# A nanobody against an FMN reductase-like protein, variant by variant

The starting design was a nanobody modelled against an NADPH-dependent FMN reductase-like domain-containing protein from Hyphomicrobiales. It sat across several loops, adjoining strands and the target's C-terminal end.

Target sequence: MALLVSRCWCYHKHLAMLIVKLIPEGLPMTKLLALSGSLRAVSMNKSVLEACSQLVPAGVSVALYAGLAGLPPFNPDLDGDKPPKKIVALRKQVGAADGLIISCPEYAHGIPGSFKNMLDWLVSCVEFPGKPVLLINTSPHSERITPLLMEVLMTMSAHVITSAALTLPLKGRKLDADGIAKSAEFGTPLRAGLASFVDGINAV

Starting nanobody: QLQLVESGGGLVQAGGSMRLSCAASRNIAYFSTGWHRQAPGKQRELVAKILSGRTNYADSVKGRFTISRDNTKNTVYLQMNSLKVEDTAVYYCAAYDMDAGELYWGQGTQVTVSS

Predicted structure:
Amino acid sequence: MALLVSRCWCYHKHLAMLIVKLIPEGLPMTKLLALSGSLRAVSMNKSVLEACSQLVPAGVSVALYAGLAGLPPFNPDLDGDKPPKKIVALRKQVGAADGLIISCPEYAHGIPGSFKNMLDWLVSCVEFPGKPVLLINTSPHSERITPLLMEVLMTMSAHVITSAALTLPLKGRKLDADGIAKSAEFGTPLRAGLASFVDGINAV
Amino acid sequence: QLQLVESGGGLVQAGGSMRLSCAASRNIAYFSTGWHRQAPGKQRELVAKILSGRTNYADSVKGRFTISRDNTKNTVYLQMNSLKVEDTAVYYCAAYDMDAGELYWGQGTQVTVSS
């Protein structure tokens, strides 16, 4: 049955190398864009997204969006044929992503103003409808942020994958990205949620 | 619950072009959709897929095939150019409902490329 070990081609390639045969040929790179709703230099929302890069399955990349602070205030007068260059860049990054990972704090019982501003610029983005979204909540006591994000994202026709959504109570735990990724309490469910999210993206 | 109906297949000369259509019975805006094919004696393989404007192609068809989707018509297309004899296969439309975790297939349409 494993005449394929016809060895001939690969004696240094034992059955663990035959496990390599189970990897689909031409597996496309799945590109995820991670969006932190925090502008803070040190943030659990940023750290959990950085941990995602370590925990995604093979063939998956995570890029952290770095442009939030620089986005101009949304003004529909500027959203015509020639929107600001930073908005063109934002929309291009969103369009290039197979899915979005969002971790967003709750400020004053709402979506942070800078993050809502980014979402406002994405309302007319033709690449945004249908985009799969994984939500991560790092502060379960912040009860309003997830429903608020859900309403806005769904009104904009994003596809929030609620079955993959995660609550990871990281406040006060003083973990960086490495600590989150290696923690059984946080890393295990994060890895599982990412795998489920990616499986859905690639299931066709 | 979701029906997928392919059309546009048939016989074509090598080097020719053909467009396949896949009509869905309801809204597929949130679905991952794509085309697979199965040549005689071979396993079914992914040809092209599209989700939220992102496309992916098998290496064997890159540059020759283009997948697209019209959400107002709930229809997925496969434009096939520069066809080769080895493209001969039954082509299947697929759609995956990410919320329900359900994969749907059409009945397939035959594409035959003659030399």

All structures were computed, and each effect came from comparing predicted interfaces, with nothing measured. Residues are numbered sequentially along each chain, without an antibody numbering scheme.

In CDR1, Y30 lay against target G130 and S157 to H159, while S32 met target V204. From CDR2, L51 rested on target P132 and I201, S52 hydrogen-bonded to the loop around target P129, and R54 paired with target D98. In CDR3, Y96 and M98 covered the end of the C-terminal helix, and D99 reached target H159.

## 1. S52R

The mutation S52R replaced a CDR2 serine that hydrogen-bonded to the backbone of target E127, P129 and K131 and lay against G130 and K131. It was predicted to weaken binding greatly, so the starting design stayed. The variant could not be placed reliably, probably because arginine was too long for a position so close to the target backbone.

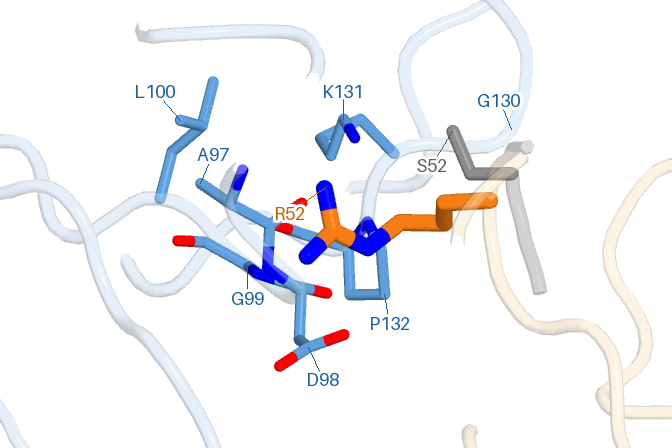
S52R laid onto the earlier pose near target D98, G130 and K131, with the old side chain gray, the new one orange and target residues blue. Dashes in these pictures mark polar contacts in a single prediction; the text counts only contacts that most of the models share.

## 2. G53I

G53, also in CDR2, had no consistent contact with the target. G53I was predicted to strengthen binding and became the best design so far. The isoleucine reached target G95 and E127, although the binder's S52 lost its hydrogen bonds to the E127 and K131 backbone. The added packing apparently outweighed that loss.

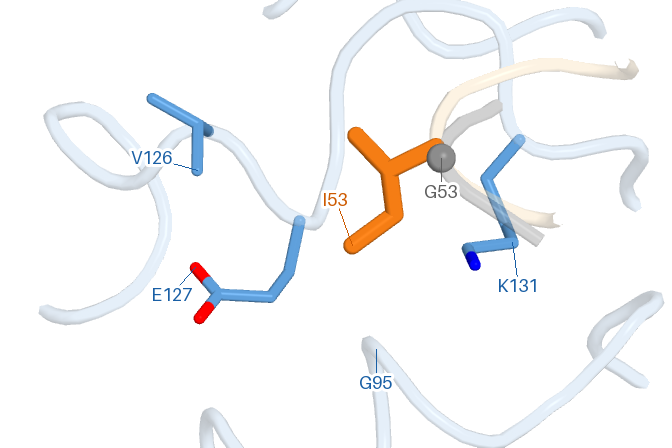
G53I with target G95, V126, E127 and K131.

## 3. T33N

T33N changed a CDR1 threonine that only grazed target V204. Predicted binding weakened, and threonine was kept. Asparagine touched V204 just as lightly, and the binder's H36 gained a hydrogen bond to the V204 backbone, so the contacts did not explain the decline.

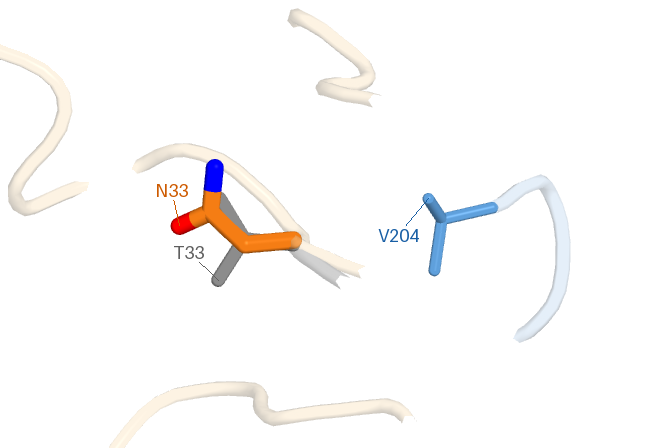
T33N beside target V204.

## 4. N56M

In CDR2, N56 rested against target P28. The N56M mutation was predicted to weaken binding and was dropped. Methionine lay on the same proline and found no new partner, leaving no clear structural reason for the difference.

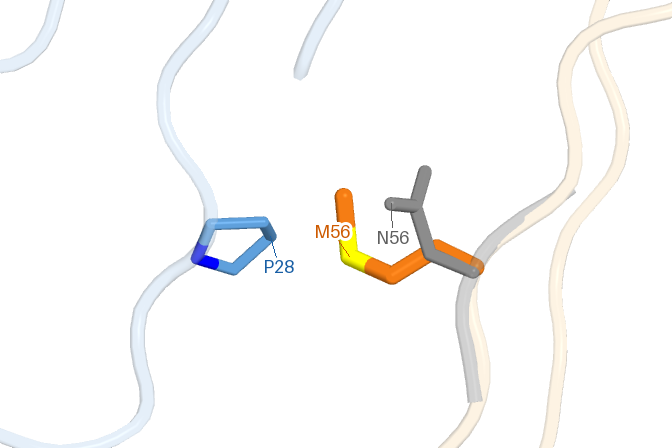
N56M beside target P28.

## 5. D99N

D99N removed the charge from a CDR3 aspartate that touched and hydrogen-bonded to target H159. Predicted binding was essentially unchanged, and aspartate stayed. Asparagine kept the H159 hydrogen bond, added bonds to target T162 and the backbone of V160 and T162, and leaned on I161. The binder's S52 also met target K131. The new polar contacts may only have repaid the cost of displacing water.

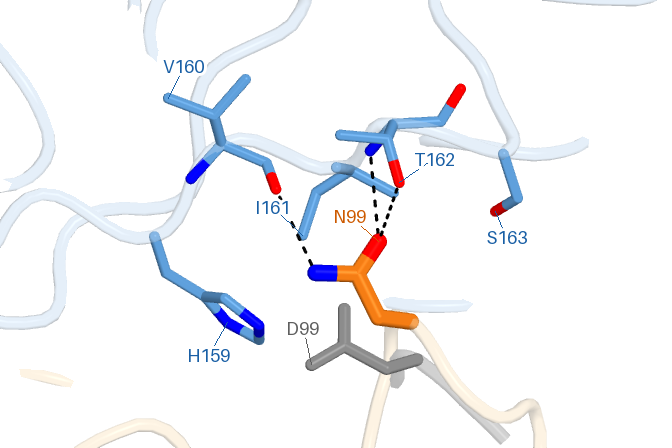
D99N along target residues H159 to S163.

## 6. Y30F

By this stage, Y30 in CDR1 lay against target G130, S157 and H159, with its backbone hydrogen-bonded to H159. Removing its hydroxyl through Y30F was predicted to strengthen binding, and the mutation joined G53I in the best design so far. Phenylalanine preserved those contacts and also touched target A158. The ring probably settled better without a polar group to accommodate.

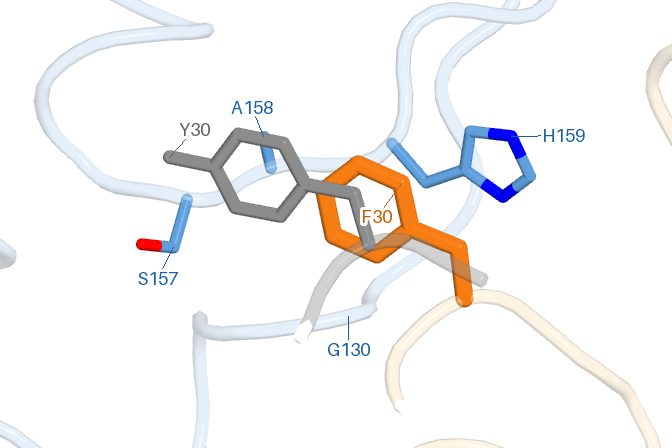
Y30F with target G130, S157, A158 and H159.

## 7. F30M

F30M exchanged that ring, which covered target G130 and S157 to H159, for a flexible nonpolar chain. The prediction showed no appreciable change in binding, so F30 remained. Methionine held on to S157 and H159, including the backbone hydrogen bond, but gave up G130 and A158. This suggested that nonpolar bulk mattered more than aromaticity.

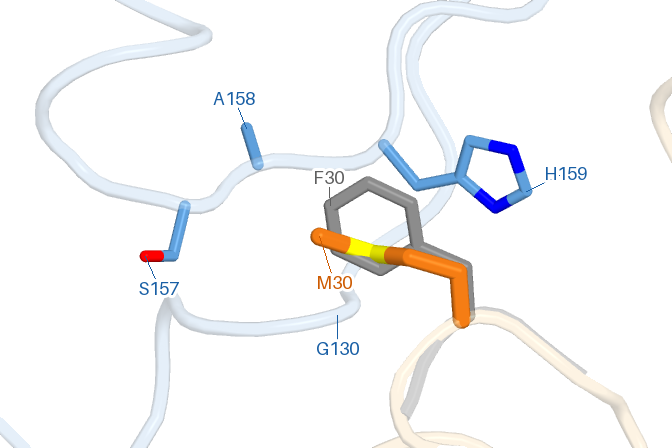
F30M near target G130 and S157 to H159.

## 8. F30D

F30D put a short, charged side chain in place of the same phenylalanine, on the patch formed by target G130 and S157 to H159. Binding was predicted to weaken sharply, and phenylalanine was retained. No dependable pose emerged. Aspartate presumably offered too little nonpolar surface while bringing a charge that was costly to bury.

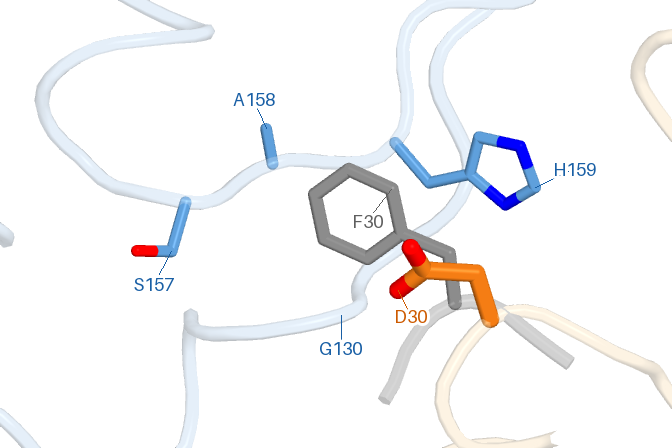
F30D with target G130, S157, A158 and H159.

## 9. S52G

The binder's S52 now hydrogen-bonded to the backbone of target P129 and touched G130. S52G, which removed its side chain, was predicted to weaken binding severely and was not kept. The variant's placement was uncertain, but glycine would lack the bonding hydroxyl and might loosen CDR2. Taken with S52R, this pointed to a need for a small polar side chain.

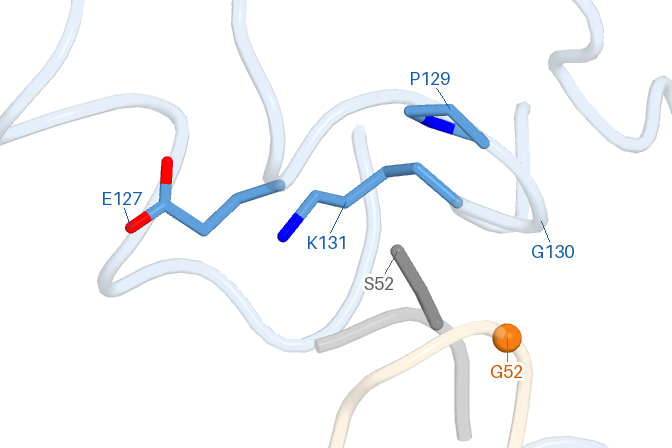
S52G beside target E127, P129, G130 and K131.

## 10. A29T

A29T enlarged a CDR1 alanine that just brushed target G130. It left predicted binding about level, and alanine stayed. Threonine made only glancing contact with target P129 and G130, as might be expected at the rim of an interface.

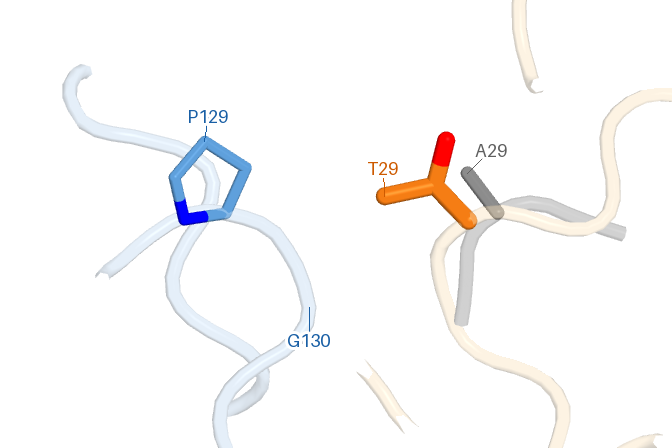
A29T near target P129 and G130.

## 11. L51S

L51 in CDR2 bridged target P132, on a strand, and I201, on the C-terminal helix. With L51S, predicted binding became much weaker, so leucine was kept. The complex had no reliable arrangement. A small polar serine most likely could not fill the space between those hydrophobic residues.

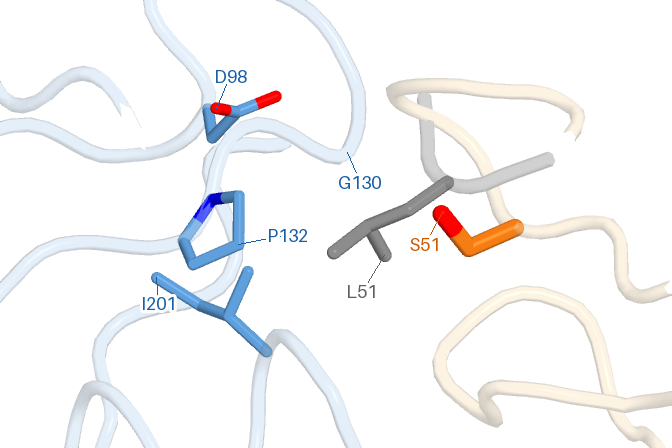
L51S with target D98, G130, P132 and I201.

## 12. S32Y

S32Y placed a large aromatic residue where a CDR1 serine met V204, the target's terminal residue. The mutation was predicted to weaken binding greatly and was set aside. With no trustworthy pose to inspect, the simplest inference was that tyrosine crowded the end of the target chain.

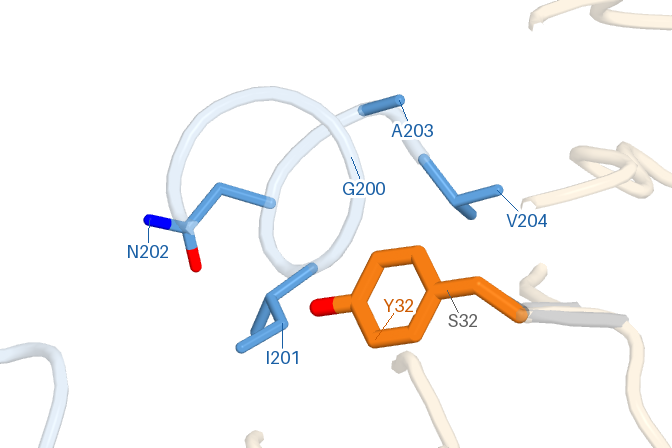
S32Y laid onto the earlier pose beside target G200 to V204.

## 13. R54H

R54 in CDR2 formed a salt bridge with target D98, hydrogen-bonded to the A96 backbone and lay along A96 to D98, close to the like charge of target K31. R54H brought a large predicted weakening of binding, and arginine stayed. Histidine merely skimmed target G95 to D98 and K131. Elsewhere, the binder's I53 lost contact with target G95, while its S32 gained a hydrogen bond to the backbone of target A203. Arginine's reach and charge seemed to be worth more than any repulsion from K31.

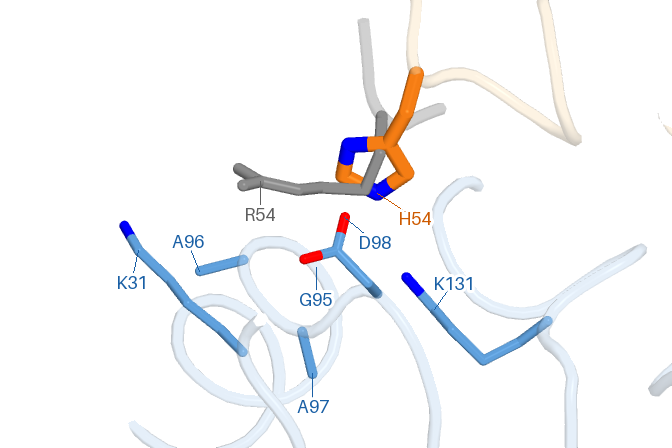
R54H with target K31, G95 to D98 and K131.

## 14. S32T

S32T added a methyl group to the CDR1 serine lying against target V204. It was predicted to weaken binding, so the best design so far kept serine. Threonine still touched V204, but the binder's K49 lost contact with that valine and its L46 gained it. The branched side chain may have nudged the target's tail into a less favorable position.

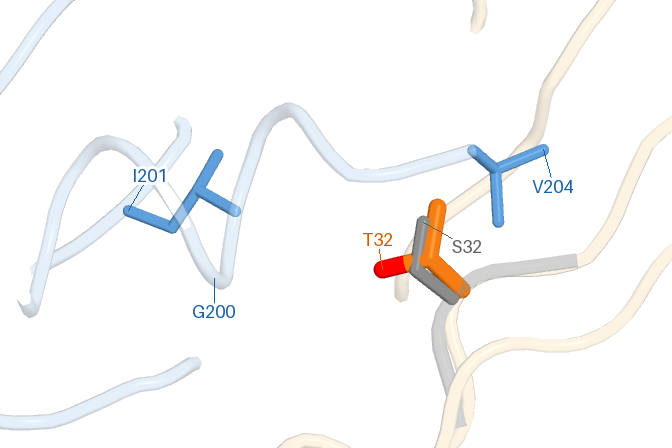
S32T near target G200, I201 and V204.

## 15. S32P

S32P replaced the same serine, still against target V204, with proline. This mutation was predicted to strengthen binding and was carried forward. Proline kept the V204 contact, while the binder's S52 gained contact with target K131 and its F30 lost target A158. Those shifts did not clearly explain the gain. The compact ring may have steadied CDR1 while fitting where tyrosine's bulk and threonine's branch did not.

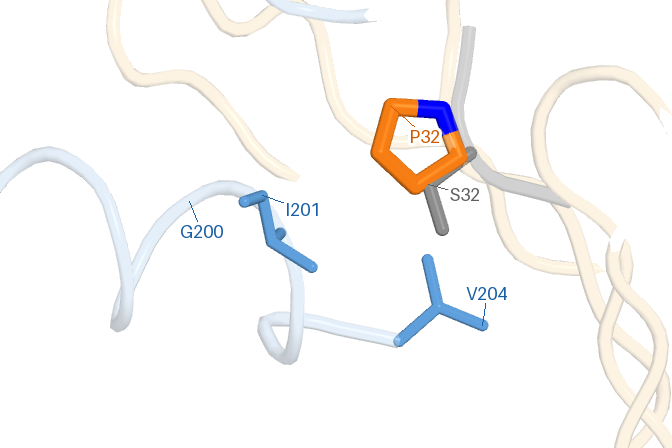
S32P near target G200, I201 and V204.

## What this target wants from a binder

The best design overall combined G53I, Y30F and S32P, and was predicted to bind far more strongly than the start, with a confidently modelled interface.

Final nanobody: QLQLVESGGGLVQAGGSMRLSCAASRNIAFFPTGWHRQAPGKQRELVAKILSIRTNYADSVKGRFTISRDNTKNTVYLQMNSLKVEDTAVYYCAAYDMDAGELYWGQGTQVTVSS

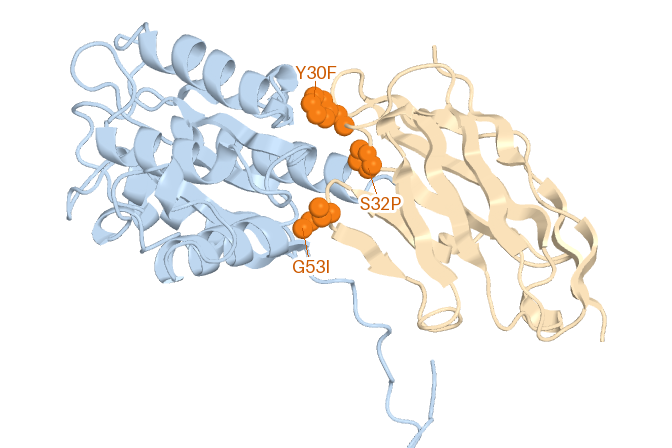
The final complex, with the target pale blue, the binder pale orange and side chains that differ from the start as orange spheres.

In CDR2, the predictions favored a closely fitted run of residues: hydrophobic L51 across target P132 and I201, small polar S52 at the backbone of target P129, nonpolar I53 against target G95 and E127, and long, positive R54 reaching target D98. In CDR1, they favored phenylalanine or methionine at position 30, against target S157 and H159, and proline at position 32, beside target V204.

In CDR3, Y96 and M98 contacted the C-terminal region in both the starting and final designs, but were never varied. The binder's positions 29 and 99 each tolerated a modest change without benefit.

The predictions argued most strongly against arginine or glycine at 52, aspartate at 30, serine at 51, histidine at 54 and a bulky ring at 32. They also disfavored threonine at 32, asparagine at 33 and methionine at 56. Extra hydrogen bonds alone did not improve predicted binding, and every gain came from a nonpolar side chain that appeared to suit the space available.